The target is tyrosyl-tRNA synthase from Mycobacteriales.

Target sequence: MRETTVAELKPGSPDGIVDLLVASGLSASKGAARRTIHEGGVSVNNIRVDNEEWVPQSSDFLHGRWLVLRRGKRSIAGVERIG

Starting antibody Fv, numbered sequentially along each chain: VH: QVQLQESGAELVRPGASVKLSCKASGYTSTSYFMNWVKQRPGQGLEWIGNIYVSNDRINYNQKFKDKATLTVDKSSNTAYIQLSSPTSEDSAVYYCTREDDDLQYWGQGTTLTVSA VL: DIQLTQSPALMSASPGEKVTMTCSASSSVFDIYWYQQKPRSSPKPWIYLTSNLVSGVPARFSGSGSGTSYSLTISSMEAEDAATYYCQQLNTFPLTFGGGTKLELK

Predicted complex (target, then binder):
């Protein structure tokens, strides 16, 4: 993974796209996260997510462990599925 | 529903480290930022930093990076701010605040007085 | 860092007057949040997401704006509205507040 930021997704943690954007540090607030999603600036594994209620499924994780979140053109974070 | 209860007023001597607390109740989720805000007497509001409770990710205002240490105890849903080497400039009211779906919740504030 | 500049820093209004105060951002933000603070009290959330009144806030208050220019308006001043009002952006770290507008009853 060539990402500069890695966040962890623990058992029992929230796992919706808004929560992941905030937990990973890509968004400063849930409001900012929702605005960016609605403006089309968020992708997961290079697939745009335009639904703020999107929740990752097991099949979304690369190698069973990773999501790559993008916010805009330059902000990238990895999310590691732990446990 | 969500309530933030801060620790009581503190009077400390310069240099004596101090730790303030903020207990969140009325909610069991850990998917939120707890923020800390400073207000000196007669002055405006300064954001110190925040901590994301579920994963301990911290964001500091650079001005406070060497002054404040943020921690959280998830089991008690209590956030802490520790102030190192306090001086009279650290005398202020310290607020904890929580964002939940664009709503803000504020504690009552803790007054810290650093005496000479 | 996004600087928020509130204007005016101090203003007075008589009961019944329309009051407007501004919050200007140094770069574009999605929304501005407003807080009311009275002496010896903690700041109270007042307006969220630019234009939504927090529950219990009187209907005479309104918020508007976009981009870098935002405002809080009181359609008809009441004595209880005398307070200091702060704006805040939650768009980008570090989170920042404006310097405040102190509104006094004339």
């Amino acid at each position: 993974m060539r990402e500069t930021t890695v966040a962890e997704l623990k058992p029992g943690s929230p796992d919706g796209i808004v929560d992941l954007l905030v937990a990973s540090g890509l968004s400063a607030s849930k409001g900012a996260a929702r605005r960016t999603i609605h403006e089309g600036g968020v992708s997961v594994n290079n697939i745009r997510v335009d639904n703020e209620e999107w929740v990752p499924q097991s099949s979304d994780f690369l190698h069973g462990r990773w999501l790559v979140l993008r916010r805009g053109k330059r902000s990238i974070a990895g999310v590691e599925r732990i446990g | 529903q969500v309530q933030l209860q801060e620790s009581g007023a503190e009077l400390v001597r310069p240099g004596a480290s101090v730790k303030l607390s903020c207990k969140a109740s009325g909610y069991t989720s850990t998917s939120y930022f707890m923020n800390w805000v400073k207000q000196r007497p007669g002055q405006g509001l300064e954001w110190i930093g925040n901590i994301y409770v579920s994963n301990d990710r911290i964001n500091y205002n650079q001005k406070f990076k060497d002054k404040a240490t943020l921690t959280v105890d998830k089991s008690s849903n209590t956030a802490y701010i520790q102030l190192s080497s306090p001086t009279s400039e650290d005398s202020a009211v310290y607020y904890c605040t929580r964002e939940d779906d664009d709503l803000q919740y504020w504690g009552q504030g803790t007054t810290l007085t650093v005496s000479a | 860092d996004i600087q928020l500049t509130q204007s005016p820093a101090l203003m007075s209004a008589s009961p019944g007057e329309k009051v407007t105060m501004t919050c200007s951002a140094s770069s574009s933000v999605f929304d501005i949040y407003w807080y009311q603070q009275k002496p010896r009290s903690s700041p109270k959330p007042w307006i969220y997401l630019t234009s939504n009144l927090v529950s219990g806030v009187p209907a005479r208050f309104s918020g508007s704006g976009s981009g870098t220019s935002y405002s809080l308006t009181i359609s008809s001043m009441e004595a209880e509205d005398a307070a200091t009002y702060y704006c805040q952006q939650l768009n980008t770290f570090p989170l920042t507040f404006g310097g405040g507008t102190k509104l006094e009853l004339k």

All structures and binding effects here are model predictions, and experiments might show otherwise.

In the first round, introducing heavy S31G, heavy Y52F and light L90N greatly lowers predicted affinity. Originally, heavy Y52 rests against target V22 and A23, while the backbones of heavy S31 and light L90 hydrogen-bond to target K30 and S29, respectively. The variant cannot be placed reliably, and no single edit can be blamed. The starting design remains the template, the best design so far, on which edits are made.

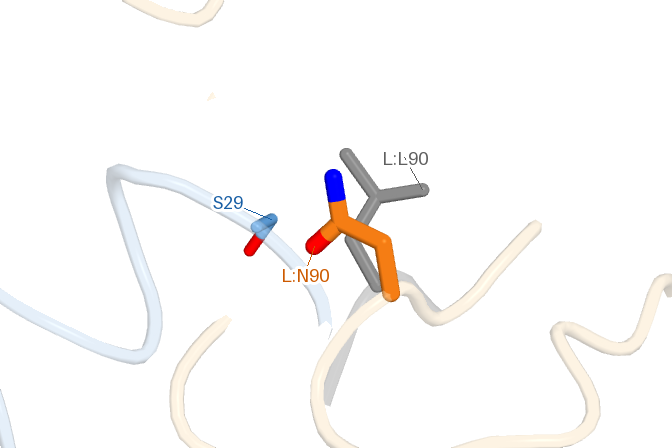
Light L90N beside target S29, with the old side chain gray, the new one orange and the target blue. The close-ups each come from a single predicted structure, whose polar contacts are dashed; only those that persist from model to model count as bonds in the text.

Heavy Y52T with light Y33T is, in short, predicted to be far worse. In the template, heavy Y52 covers target V22 and A23, and light Y33 grazes target G31. Two small threonines may leave that surface uncovered, although the variant's pose is too uncertain to tell.

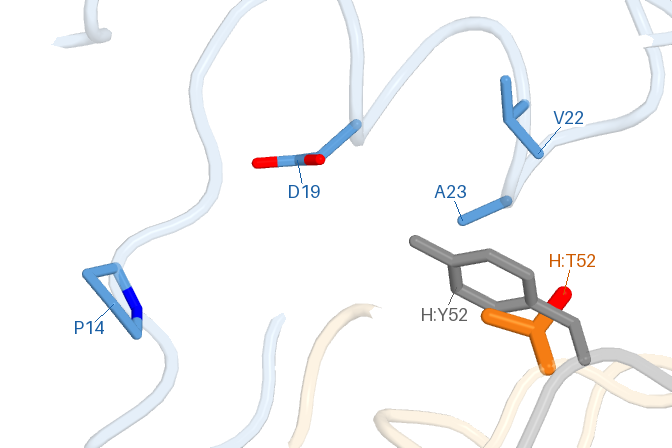
Heavy Y52T with target P14, D19, V22 and A23.

Variant light F93I is classed by the prediction as strongly affinity-lowering. The phenylalanine lies against target A28, and with isoleucine no dependable complex emerges. A flat ring probably covers this small loop residue better than a shorter, branched side chain can.

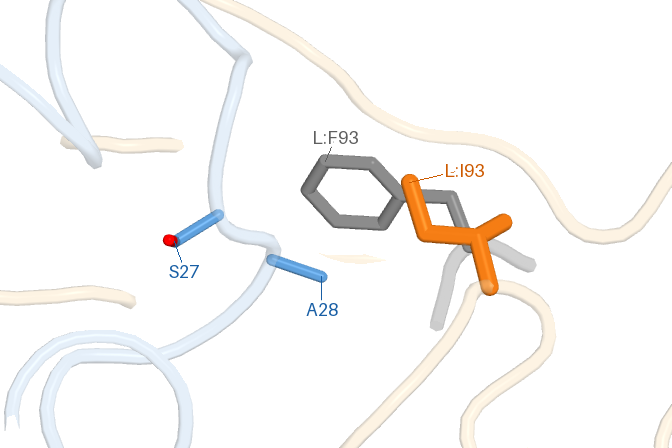
Light F93I with target S27 and A28.

The heavy F33Y variant seems, as modelled, to bind more strongly than the template. The ring still meets target V22, and the added hydroxyl hydrogen-bonds to that residue's backbone. This bond plausibly contributes, though other contacts also change, with heavy R57 exchanging the backbone of target A23 for that of S24. The edit is carried forward.

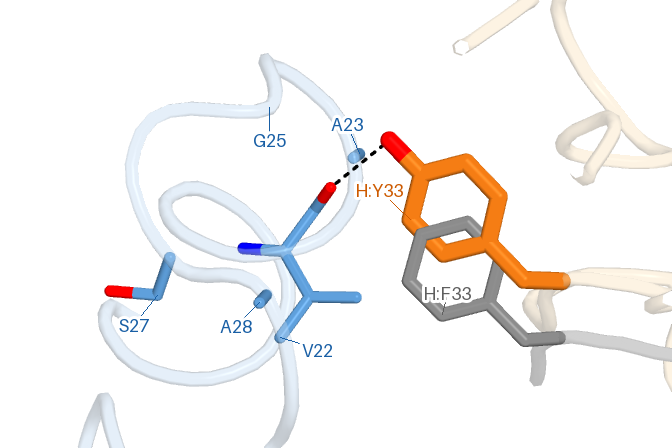
Heavy F33Y with target V22, A23 and G25.

The variant combining heavy Y52D, heavy D101E and light F93M is expected to bind far less avidly than the template. Heavy D101 has no stable contact in this template, but the two rings cover target V22, A23 and A28. Losing them, and bringing a charge to a nonpolar patch, may explain why no reliable pose is found.

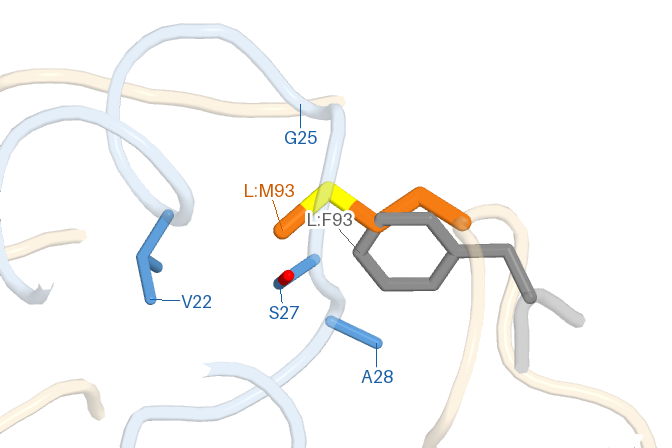
Light F93M with target V22, G25, S27 and A28.

Introducing heavy R57Q lowers predicted affinity. The arginine hydrogen-bonds to target T5 and the backbone of S24, and lies along S24 and G25. Glutamine only brushes target V6, A23 and S24, presumably lacking the reach, and a new bond from heavy E99 to the target K30 backbone does not compensate.

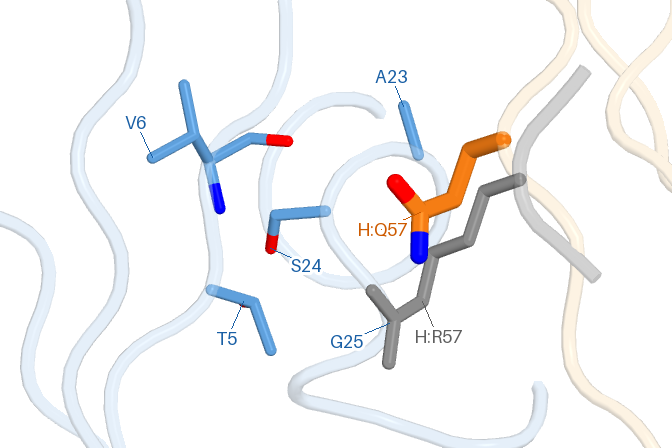
Heavy R57Q with target T5, V6, A23, S24 and G25.

For heavy S54P with light L90K, the prediction is, in a word, better. Proline settles against target P14, where serine had no lasting contact, while lysine preserves leucine's packing and backbone bond with target S29. Heavy S31 also gains contacts with target P14, D19 and K30, although heavy Y33 loses its hydrogen bond and heavy D102 its salt bridge to target R34. The nonpolar contact between prolines is a plausible cause, but neither edit is tested alone. Both enter the template.

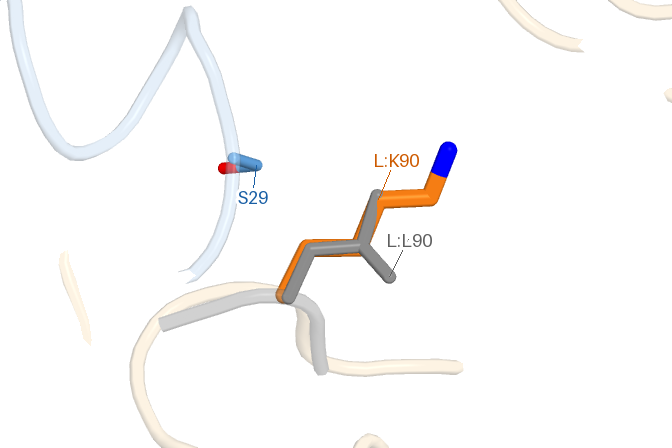
Light L90K with target S29.

Variant light N91T is computed to be affinity-enhancing and is kept. Asparagine and threonine alike only skim target A28 and A32, so direct contacts do not explain the gain. The effect may be indirect, since light F30 acquires a backbone hydrogen bond to target R35 while leaving E39.

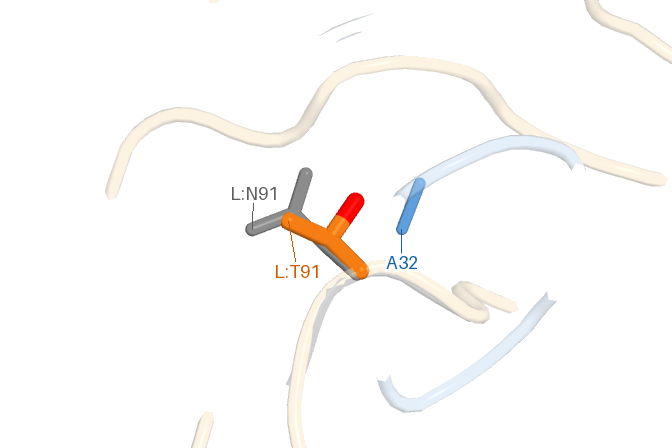
Light N91T with target A32.

The light F30I variant appears in the model to bind much less strongly than the template. Isoleucine retains both the packing against target A32 and R35 and the backbone bond to R35, while elsewhere heavy R57 loses its bond to target S24. These contacts hardly account for so large a drop, though a broad ring may fit this helix face better.

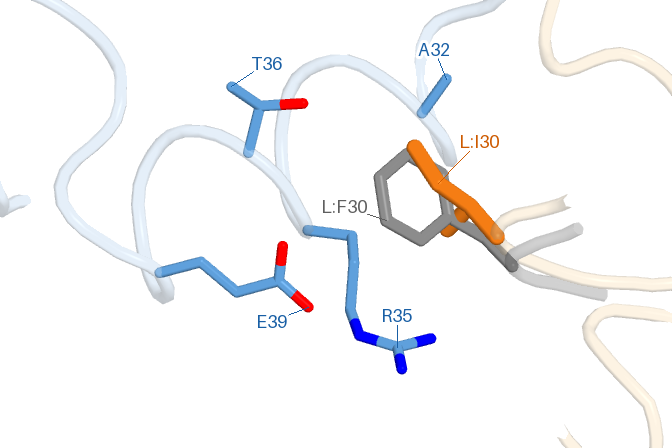
Light F30I with target A32, R35, T36 and E39.

With heavy P54E, light F93L and light L95V, the binder is expected to hold the target far less avidly. The edits replace the proline on target P14, the ring on G25 and A28, and a leucine at the edge of A28. Lost nonpolar packing is a reasonable inference, but there is no trustworthy pose to confirm it.

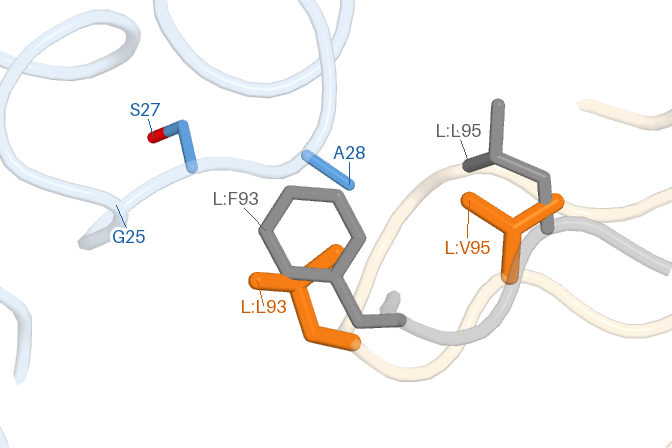
Light F93L and light L95V with target G25, S27 and A28.

Introducing light L95D alone sharply lowers predicted affinity. The leucine makes only glancing contact with target A28, yet its replacement leaves the binding mode unresolved. Aspartate may be costly to shield from water here, or may disturb the loop carrying light F93.

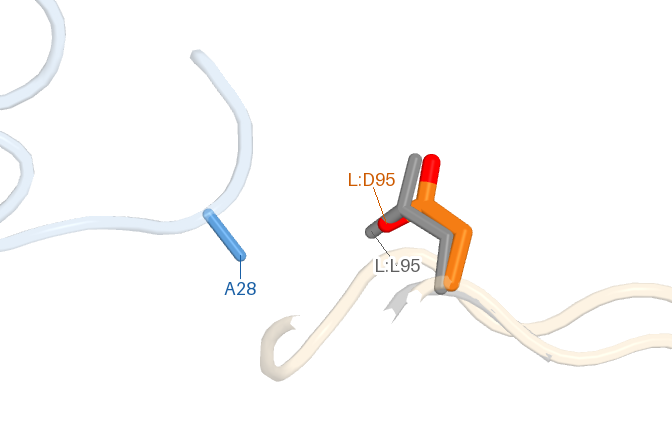
Light L95D, laid onto the template's pose, with target A28.

The computed verdict on heavy D101H is, briefly, much worse. In this template the aspartate lies against target K30 and forms a salt bridge with R34, whereas the histidine variant has no well-defined placement. A bulkier, largely neutral ring is probably a poor substitute for a carboxylate beside two basic residues.

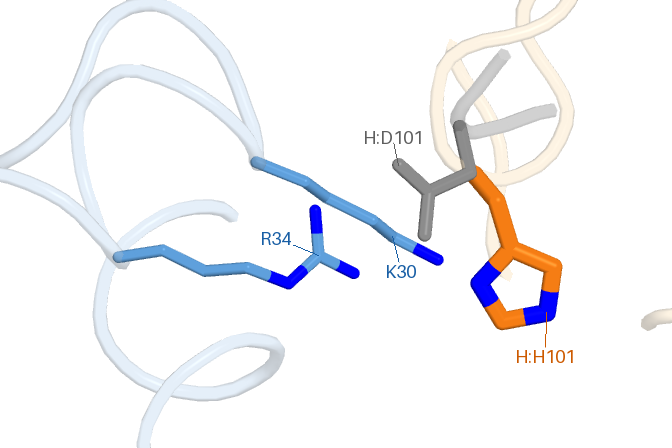
Heavy D101H with target K30 and R34.

The variant bearing heavy Y33L, heavy Y52D and light F93Y is predicted to be affinity-lowering. Leucine still meets target V22, but aspartate keeps only A23, giving up V22 and a hydrogen bond to D19, which it may repel. Light Y93 retains target A28 but not G25, and heavy S31 and N55 lose hydrogen bonds. The cost may be shared among the edits.

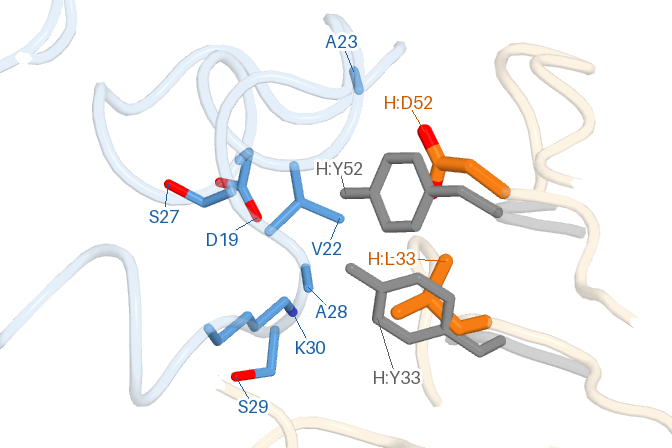
Heavy Y52D and heavy Y33L with target D19, V22 and A23.

Heavy Y52H with light F93Y seems, by prediction, to bind far less strongly than the template. The original residues engage target D19, V22 and A23, and target G25 and A28, respectively. Although both replacements are aromatic, no credible pose results, suggesting that ring size and polarity matter. The contacts do not explain why this pair fares worse than the previous round's edits.

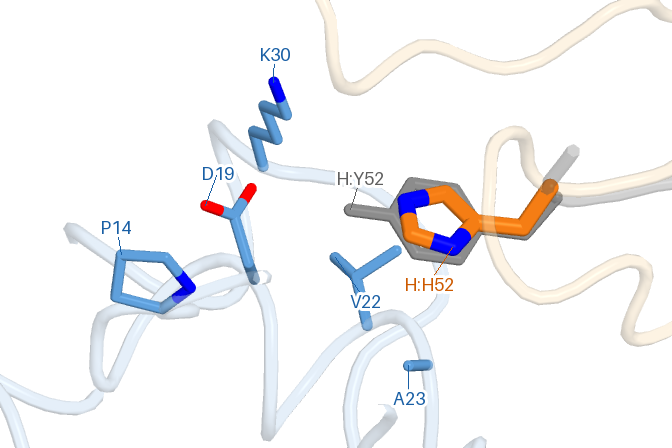
Heavy Y52H with target P14, D19, V22, A23 and K30.

The combination of heavy Y52M, heavy R57L and light F93S is expected to bind much less avidly than the template. It removes two packing rings and the arginine that bonds to the target S24 backbone. The new contacts cannot be established, but support probably weakens along target V22 to A28.

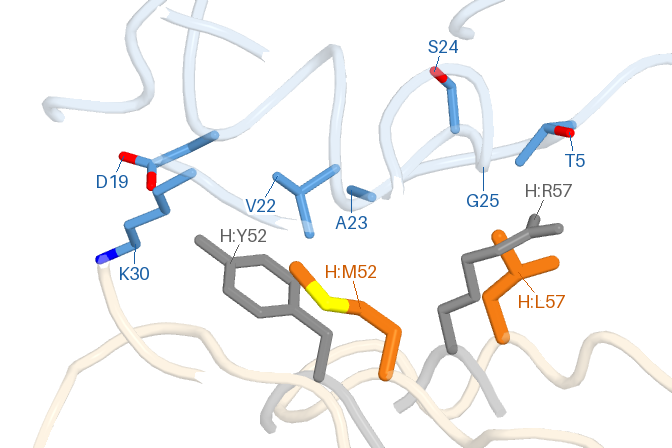
Heavy R57L and heavy Y52M with target D19, V22, A23, S24 and G25.

Introducing heavy R57S, light K90D and light F93I greatly reduces modelled affinity. Serine abandons target S24 and G25, and isoleucine keeps A28 but loses G25, while aspartate still touches and hydrogen-bonds to S29. The binder shifts, losing hydrogen bonds to target D19 and K30. This agrees with the earlier single edits at heavy 57 and light 93, leaving the aspartate's own effect unknown.

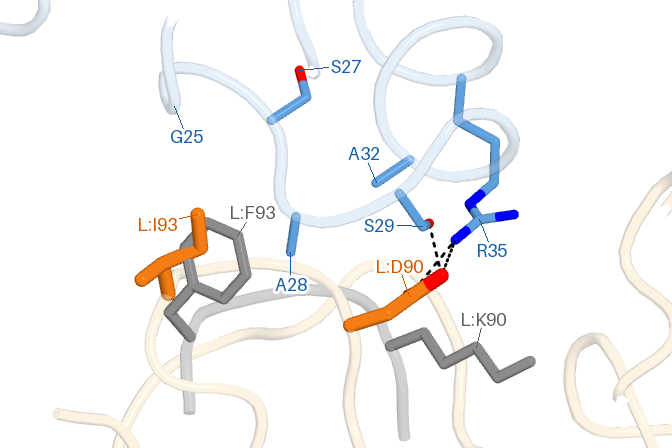
Light K90D and light F93I with target G25, A28 and S29.

The variant with heavy S31G, heavy Y33F and heavy Q104N is classed as affinity-enhancing in the prediction, and becomes the template. Glycine keeps the backbone bond to target K30 but sheds serine's other contacts with P14, D19 and K30. The restored phenylalanine still covers target V22, neither residue at heavy 104 holds a contact, and heavy Y52 loses its bond to target D19. These changes do not explain the gain, but they suggest that bonds to D19 are dispensable.

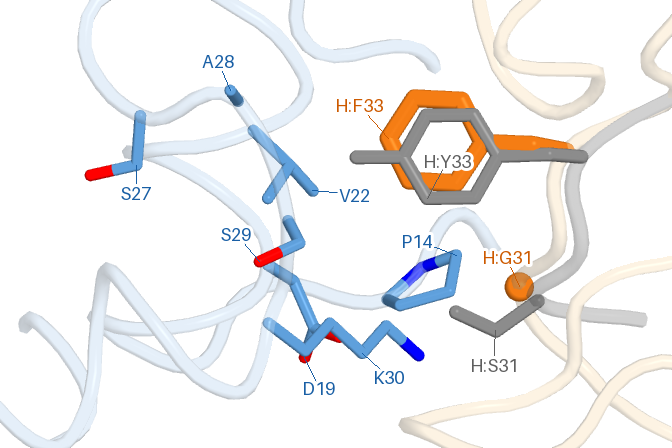
Heavy S31G and heavy Y33F with target P14, D19, V22 and K30.

Light T92V is, in a word, neutral for predicted binding. Threonine and valine are similar in shape and both merely graze target A28, so the hydroxyl seems to matter little. The template is unchanged.

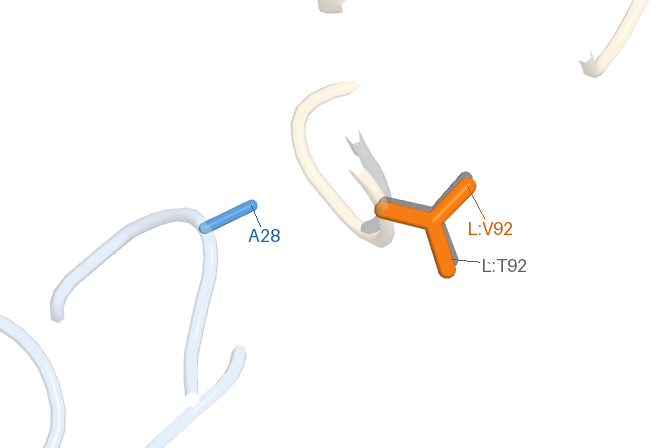
Light T92V with target A28.

The best design overall comes from round 17 and is predicted to bind far better than the start. It carries heavy S31G, S54P and Q104N with light L90K and N91T, heavy 33 having returned to phenylalanine.

Final sequence: VH: QVQLQESGAELVRPGASVKLSCKASGYTSTGYFMNWVKQRPGQGLEWIGNIYVPNDRINYNQKFKDKATLTVDKSSNTAYIQLSSPTSEDSAVYYCTREDDDLNYWGQGTTLTVSA VL: DIQLTQSPALMSASPGEKVTMTCSASSSVFDIYWYQQKPRSSPKPWIYLTSNLVSGVPARFSGSGSGTSYSLTISSMEAEDAATYYCQQKTTFPLTFGGGTKLELK

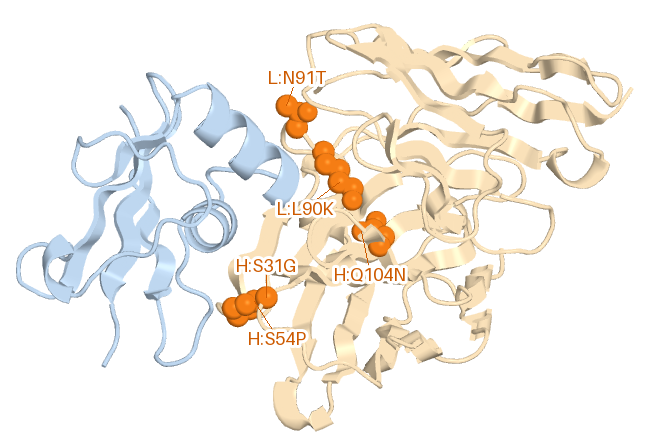
The whole final complex, with the target pale blue, the binder pale orange and side chains that differ from the start as orange spheres.

Against this target, the predictions favor aromatic rings over small nonpolar residues: light F93 on target A28, light F30 on A32 and neighboring R35, and heavy Y52 on V22 and A23, with phenylalanine or tyrosine at heavy 33 also on V22. The case for heavy Y52 is less direct, since it is never edited alone. They also favor a long hydrogen-bond donor, heavy R57, at the target S24 backbone, and acidic residues facing the basic helix, with heavy D101 at target R34 and the unedited light D31 at R35.

Heavy 31 and light 90 bond through their backbones and can accept other side chains. Threonine is preferred to asparagine at light 91, and heavy P54 against target P14 is favored in combination with light K90. The changes to avoid are replacing the light-chain phenylalanines with isoleucine, shortening heavy R57, removing the charge of heavy D101 and placing an acid at light 95.